# Refining a nanobody against a DUF3572 protein

The starting design is a nanobody (VHH) that sits across the helices and C-terminal loop of a DUF3572 domain-containing protein from Hyphomicrobiales. All structures and outcomes here come from computation, not from experiment.

Target sequence: MKGPRGMSPEAAEALAIQALSFLAEDSERLTRFFSVTGLDPAGIREASTAPGFLAGVLAYIASDEALATEFIAAASCSPDDIFRAHTALGGQPWEREIP

Starting design: QVQLVESGGGLVQAGDSLRLSCAASGRGIIILAMAWFRQAPGKEREFVAAIFLFADSTYYADSVRGRFTISKDNAKNTVNLRMNSLKSEDTAIYYCAASRSADVSRYSSPEFYDYWGQGTQVTVSS

Co-folded model of the target and the binder:
Amino acid sequence: MKGPRGMSPEAAEALAIQALSFLAEDSERLTRFFSVTGLDPAGIREASTAPGFLAGVLAYIASDEALATEFIAAASCSPDDIFRAHTALGGQPWEREIP
Amino acid sequence: QVQLVESGGGLVQAGDSLRLSCAASGRGIIILAMAWFRQAPGKEREFVAAIFLFADSTYYADSVRGRFTISKDNAKNTVNLRMNSLKSEDTAIYYCAASRSADVSRYSSPEFYDYWGQGTQVTVSS
Repeated sequence: MKGPRGMSPEAAEALAIQALSFLAEDSERLTRFFSVTGLDPAGIREASTAPGFLAGVLAYIASDEALATEFIAAASCSPDDIFRAHTALGGQPWEREIP
Repeated sequence: QVQLVESGGGLVQAGDSLRLSCAASGRGIIILAMAWFRQAPGKEREFVAAIFLFADSTYYADSVRGRFTISKDNAKNTVNLRMNSLKSEDTAIYYCAASRSADVSRYSSPEFYDYWGQGTQVTVSS
């Protein structure tokens, strides 16, 4: 059976945790993350346990080309890895081909 | 490249309900916000409703708040606009729009949205 190259759920989760750490290591990155997304910093602990939170972190990084470039360099990964991890974690429903 | 396809428009009576759907397709692009805009003849395109897919937050124009509901349907991979208590003033072409950005402060600006559908006509007769 042939399918698109997938990332294991474990590898995808690890990359997403790396992405969250990458945001948290720089106060300007983290402040912008909350400002742009509208997530309440006071509620982040609860939000971080919600299904799809880690996929959302990857999506946020992917949404900003400069930020994505910095993350790719820091994590020694590829842009495809961000999309594969996002998909493996149950990402956006619009990534599927639809007529 | 992202394609947006609207459906569900039509002719209805004032007071009726109607449900619009928007399906997005594309590869290698992650969409973080979707919105509905509308345009009546001779008027500028105006914001109706938006949903941000990461924070799951929703925003509405004052003119539709309480009557319209934007929601996502993960099983069908669509974003929907439920329009209740329709008025003749709701007559317009309704456009689905999508953004790659998560910036919630820009939800009502047409320039925030990277992709647009072709629109679906909603006509509300009195």

Residues are numbered sequentially along each chain, without an antibody scheme. In the binder's CDR1, Ile30 rests on target Ala59, Phe83, His86 and Gln92. In CDR2, Phe54 occupies a largely hydrophobic pocket of target Phe33, Thr37, Leu39, Phe53, Gly56 and Val57. In CDR3, Val104 makes a backbone-to-backbone hydrogen bond with target Val36. Framework residues Ala24, Met34 and Val79 gather around target Trp94.

Every substitution is in the binder. Each mutant is built on, and compared with, the best design so far, called the incumbent.

## CDR1 and its neighbors

The first mutant changes Arg27 to Tyr, Ile30 to Val and Leu53 to Asn, and it ranks worse than the start. Originally, Arg27 forms a salt bridge with target Glu97 and Leu53 leans on target Trp94. The substitutions remove a charge and reduce hydrophobic surface, but the mutant has no reliable pose to show which change matters.

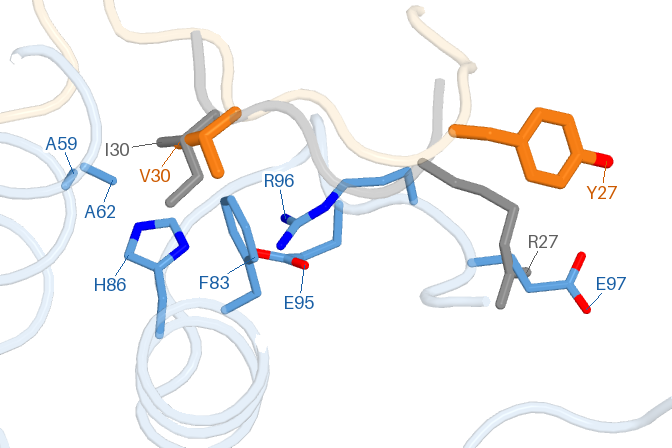
Ile30 to Val and Arg27 to Tyr, with old side chains in gray, new ones in orange, and target residues including Ala59, Phe83, His86 and Glu97 in blue. These views use one predicted model apiece and draw its polar contacts as dashes; the text counts only contacts that most of the models share.

With Leu32 to Asn, Leu53 to Trp and Asp56 to Gly, computed binding goes up sharply, and this mutant becomes the incumbent. Asn32 keeps the leucine's contact with target Ala59 and adds a hydrogen bond to its backbone. Trp53 gives up the contact with target Trp94, binder position 56 has no steady partner before or after, and binder Ser25 leaves target Ile98. An amide satisfying a backbone polar group is a plausible source of the gain, though the three substitutions cannot be separated.

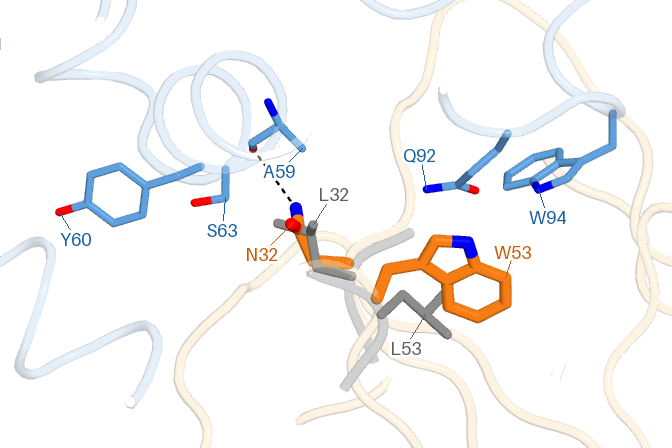
Leu32 to Asn and Leu53 to Trp, with target Ala59, Tyr60, Ser63, Gln92 and Trp94.

Pairing Ile30 to Val with Ala102 to Gln gives a mutant that scores far below the incumbent. Ile30 had been seated on target Ala59, Phe83 and His86, while Ala102 only grazed target Val36, Thr37, Tyr60 and Ser63. Valine may underfill the first site, or glutamine may crowd the second, but no dependable pose emerges to check either idea.

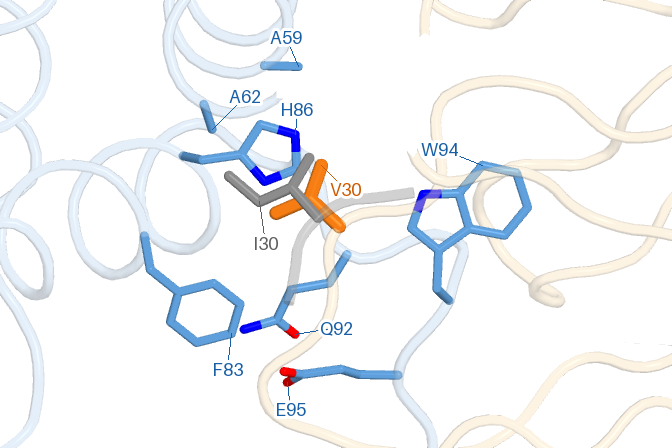
Ile30 to Val, with target Ala59, Ala62, Phe83 and His86.

Changing Ile30 to His and Ser101 to Asn sends computed binding far down, and the binder's placement becomes uncertain. Ser101 had only brushed target Ser63, so the likelier cause is a polar ring replacing the well-packed isoleucine.

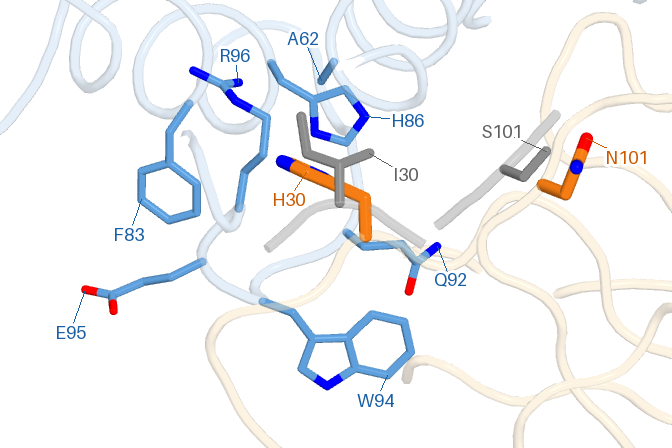
Ile30 to His and Ser101 to Asn, with target Ala62, Phe83, His86 and Trp94.

## The helical face and the C-terminal loop

A mutant carrying Ile29 to Phe, Ile30 to Phe and Phe54 to Ile ranks worse. Position 29 stays peripheral, while Phe30 keeps the isoleucine's partners and adds target Ala62. Ile54 no longer reaches target Leu39 or Val57, and binder Ile31 loses its backbone hydrogen bond to target Gln92. A less completely filled pocket may contribute to the drop.

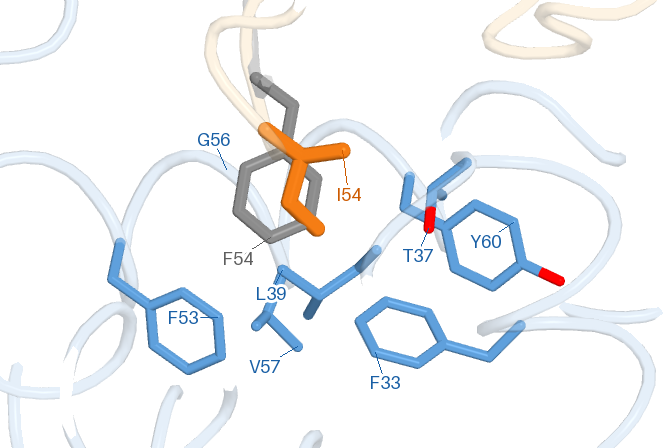
Phe54 to Ile, with target Phe33, Thr37, Leu39, Phe53, Gly56 and Val57.

Gly26 to Lys, Arg100 to Gly and Asp103 to Arg together score far below the incumbent. The original residues make only glancing contacts: Gly26 with target Trp94 and Glu95, Arg100 with target Ser63, and Asp103 with target Val36. These do not explain why the mutant lacks a reliable pose, although moving glycines and charges could reshape the loops.

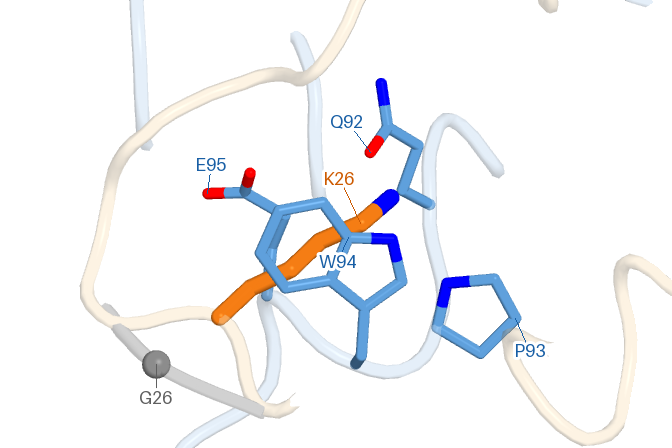
Gly26 to Lys, overlaid on the incumbent's pose, with target Gln92, Pro93, Trp94 and Glu95.

After Arg27 to His and Ile30 to Ser, computed binding falls steeply, leaving no trustworthy model of the complex. In this incumbent, Arg27 only skims target Glu97. Suspicion therefore falls mainly on serine, which is small and polar for the surface around target Phe83.

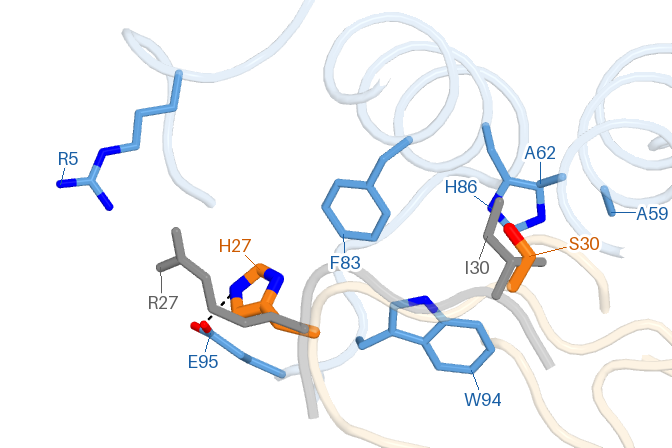
Ile30 to Ser and Arg27 to His, with target Ala59, Phe83, His86 and Glu95.

The combination of Arg27 to Met and Ile30 to Arg also ranks far worse and cannot be placed with confidence. Burying a charge where isoleucine met target Ala59 and Phe83 would probably be costly. So far, only isoleucine and phenylalanine at position 30 accompany a defined pose, which suggests a need for hydrophobic bulk.

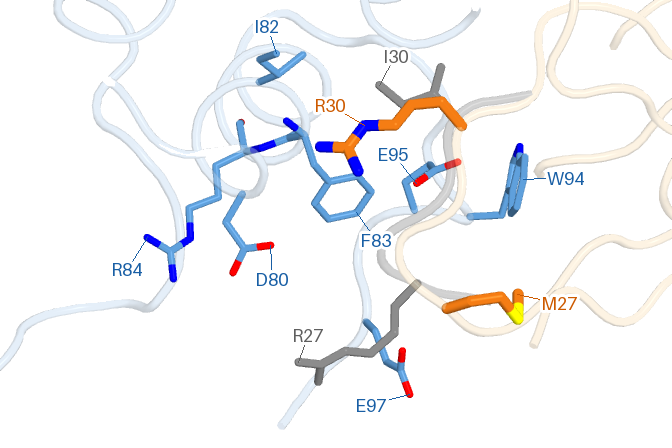
Ile30 to Arg and Arg27 to Met, overlaid on the incumbent's pose, with target Ile82, Phe83, Trp94 and Glu97.

With Phe54 to Leu and Val104 to Ala, the design scores below the incumbent. Leucine, like isoleucine, falls short of target Leu39 and Val57. Ala104 preserves the backbone hydrogen bond with target Val36 but loses the valine's packing against target Thr37. Both substitutions trim nonpolar contact, and either could account for the result.

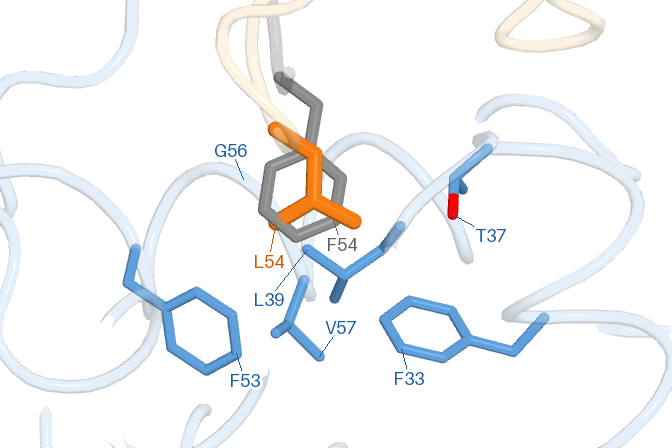
Phe54 to Leu, with target Phe33, Thr37, Leu39, Phe53, Gly56 and Val57.

## The rim of the interface and CDR3

Computed binding goes down when Arg27 to Lys is joined by Arg100 to Tyr. Lys27 forms a salt bridge with target Glu97, and Tyr100 grazes target Ser63 just as arginine did. The contacts do not explain the decline, but they show that gaining a salt bridge is no guarantee of a better design.

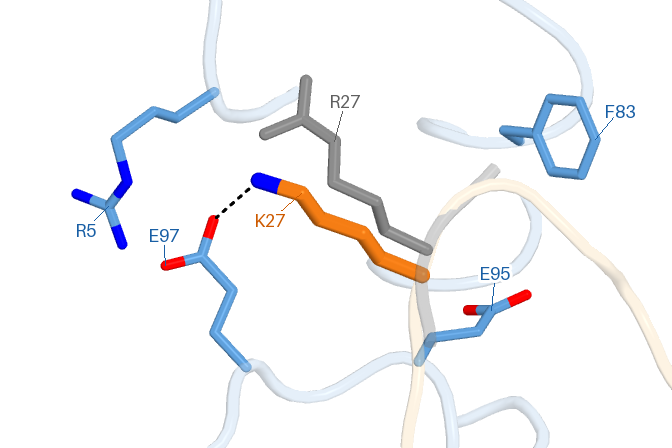
Arg27 to Lys, with target Arg5, Phe83, Glu95 and Glu97.

The mutant with Arg27 to Asn and Ser101 to Gly ranks better and takes over as the incumbent. Position 27 trades a faint contact with target Glu97 for one with target Phe83, while position 101 still brushes target Ser63. No substantial new contact accounts for the gain, which might instead reflect loop shape.

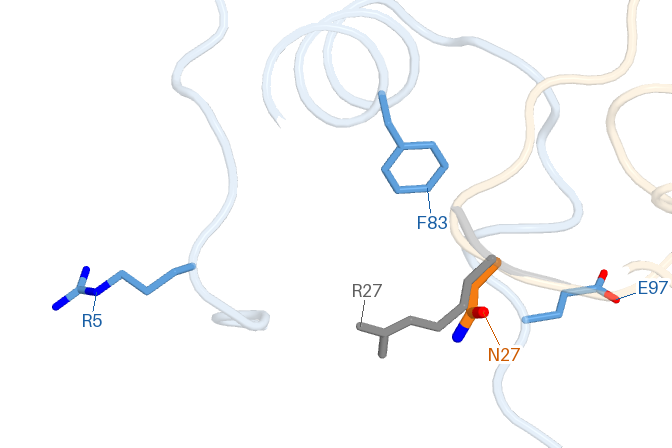
Arg27 to Asn, with target Arg5, Phe83 and Glu97.

Ala102 to Ser and Val104 to Thr put the next mutant far below this incumbent. Ser102 gains a hydrogen bond to target Ser63, but Thr104 loses both the backbone hydrogen bond with target Val36 and the packing on target Thr37. Binder Asp103 also stops resting on target Val36. Threonine resembles valine in shape, so the added polarity at one or both positions may be what unsettles CDR3.

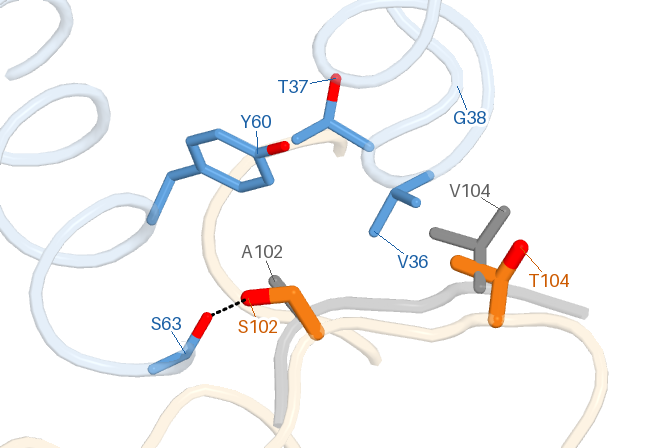
Val104 to Thr and Ala102 to Ser, with target Val36, Thr37, Gly38, Tyr60 and Ser63.

Introducing Gly26 to Phe and Trp53 to Met leaves computed binding about level, and the incumbent stays. Phe26 lies against target Gln92 and Trp94, and binder Ile29 gains a backbone hydrogen bond to that glutamine. However, Met53 lacks the contact with target Gln92 that Trp53 makes in this incumbent, and binder Ala24, Ile31 and Met34 come away from target Trp94. The gains and losses appear to cancel.

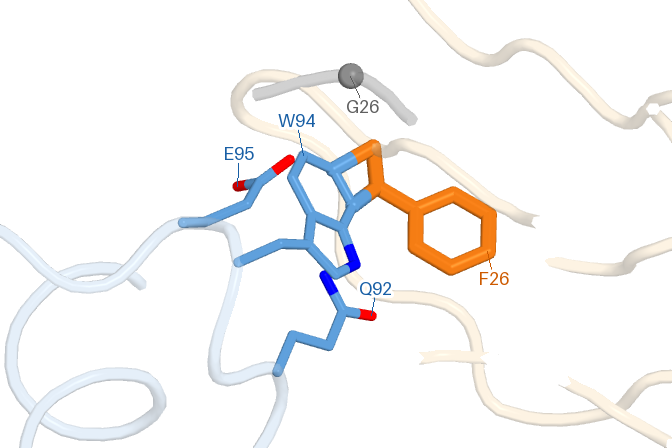
Gly26 to Phe, with target Gln92, Trp94 and Glu95.

A mutant combining Gly28 to Leu, Ala55 to Val and Val104 to Ile ranks far worse. In the incumbent, Gly28 lies just within reach of target Phe83, binder Ala55 skims target Thr37 and Leu39, and Val104 holds target Val36 and Thr37. Every substitution adds bulk, so crowding is plausible, but there is no reliable pose in which to locate it.

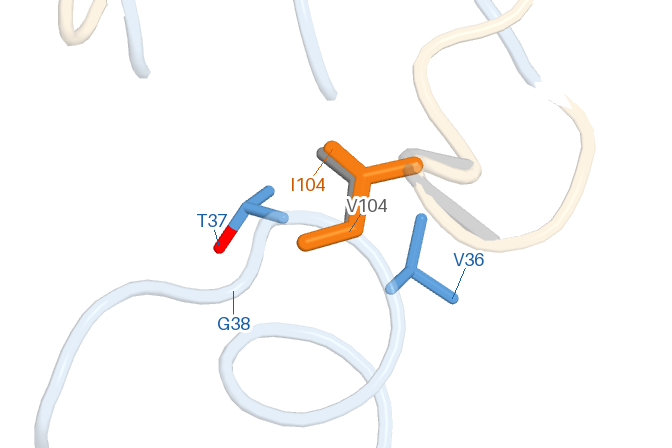
Val104 to Ile, overlaid on the incumbent's pose, with target Val36, Thr37 and Gly38.

## Around target His86 and Trp94

With Trp53 to His and Gly101 to Lys, the design scores above the incumbent and replaces it. His53 leaves target Gln92, settles on target Ala55, Gly56 and Ala59, and hydrogen bonds to target His86. Lys101 stays marginal beside target Ser63, while binder Met34 and Asp103 lose their packing on target Trp94 and Val36, respectively. A compact polar ring seems to suit these small helical residues and the nearby histidine, although Lys101 may share the credit.

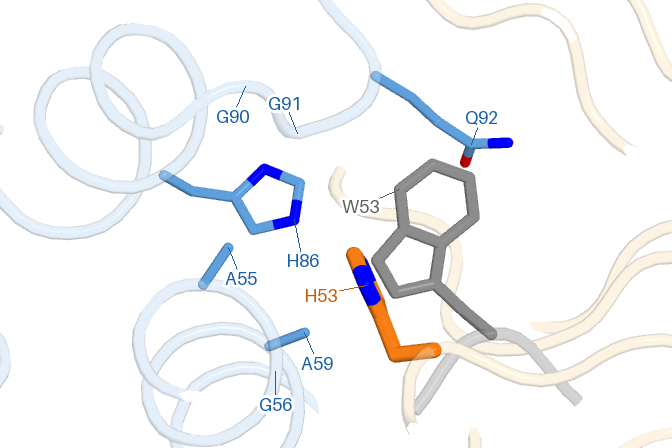
Trp53 to His, with target Ala55, Gly56, Ala59, His86 and Gln92.

Gly26 to Arg, Gly28 to Ser and Phe54 to His bring computed binding down. The pose shifts: His54 abandons the hydrophobic pocket for target Ala55, Gly56, Ala59 and His86, hydrogen bonding to the last. Binder His53 loses target Gly56 and bonds to the backbone of target Gly91. Ser28 meets target Phe83, Arg26 grazes target Glu95 and Arg96, and binder Ala24 and Met34 gain a backbone hydrogen bond and packing, respectively, with target Trp94. These additions apparently fail to repay the vacated pocket.

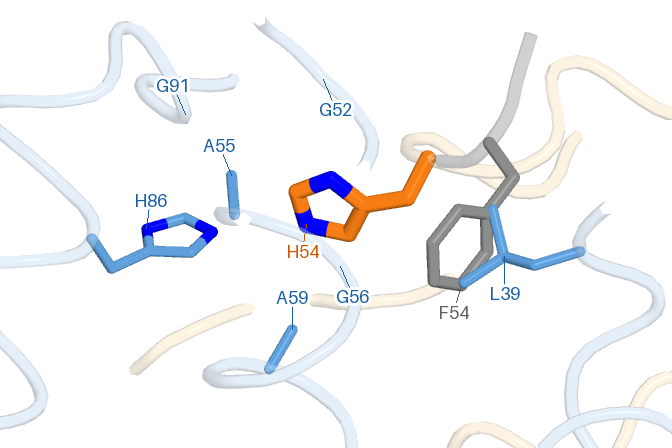
Phe54 to His, with target Leu39, Ala55, Gly56, Ala59 and His86.

The pair Gly26 to Arg and Met34 to Ser ranks worse. Position 26 only brushes target Trp94 either way, and position 34 has no steady target partner. Elsewhere, binder Phe54 gains target Tyr60 and binder His53 loses target Gly56. The contacts offer no clear cause, though Met34 usually points into a nanobody's core, where serine might support the loops less well.

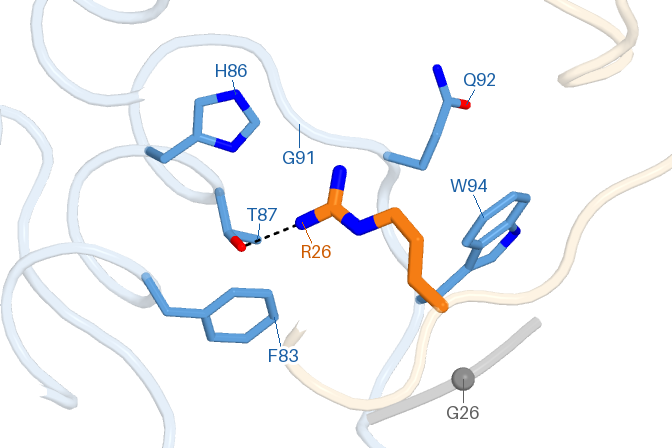
Gly26 to Arg, with target Phe83, His86, Gln92 and Trp94.

## The whole interface

The best design is the incumbent produced by Trp53 to His and Gly101 to Lys. It ranks far better than the start, and its interface is predicted with confidence. Relative to the start, it carries Arg27 to Asn, Leu32 to Asn, Leu53 to His, Asp56 to Gly and Ser101 to Lys.

Final design: QVQLVESGGGLVQAGDSLRLSCAASGNGIIINAMAWFRQAPGKEREFVAAIFHFAGSTYYADSVRGRFTISKDNAKNTVNLRMNSLKSEDTAIYYCAASRKADVSRYSSPEFYDYWGQGTQVTVSS

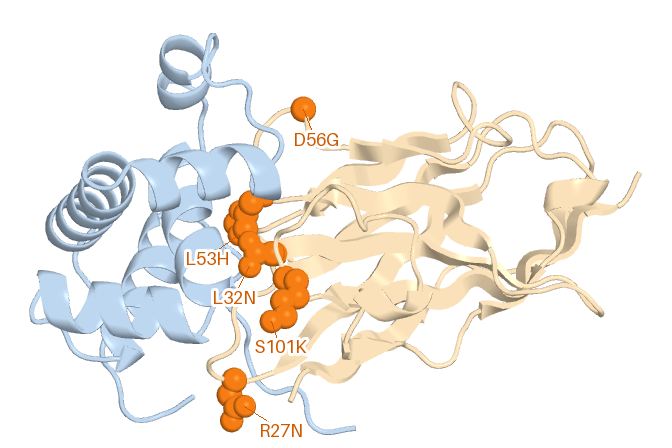
The final complex, with the target in pale blue, the binder in pale orange, and side chains that differ from the start as orange spheres.

Because substitutions always come in groups, the preferences at single positions are inferences. The predictions favor three hydrophobic anchors on the binder: Ile30 against target Ala59, Phe83 and His86; an aromatic Phe54 that reaches target Leu39 and Val57; and Val104, which rests on target Thr37 while its backbone pairs with target Val36. Between them, they favor compact polar side chains that both pack and hydrogen bond, namely Asn32 at target Ala59 and His53 between that helix and target His86. Framework Ala24 and Asn77 complete the interface at target Trp94.

The predictions disfavor smaller, polar or charged residues at binder position 30, aliphatic or polar replacements for Phe54, and departures from valine at 104. Binder positions 27 and 101 accept some variation, but a new salt bridge or hydrogen bond is not expected to help if it comes at the cost of an anchor.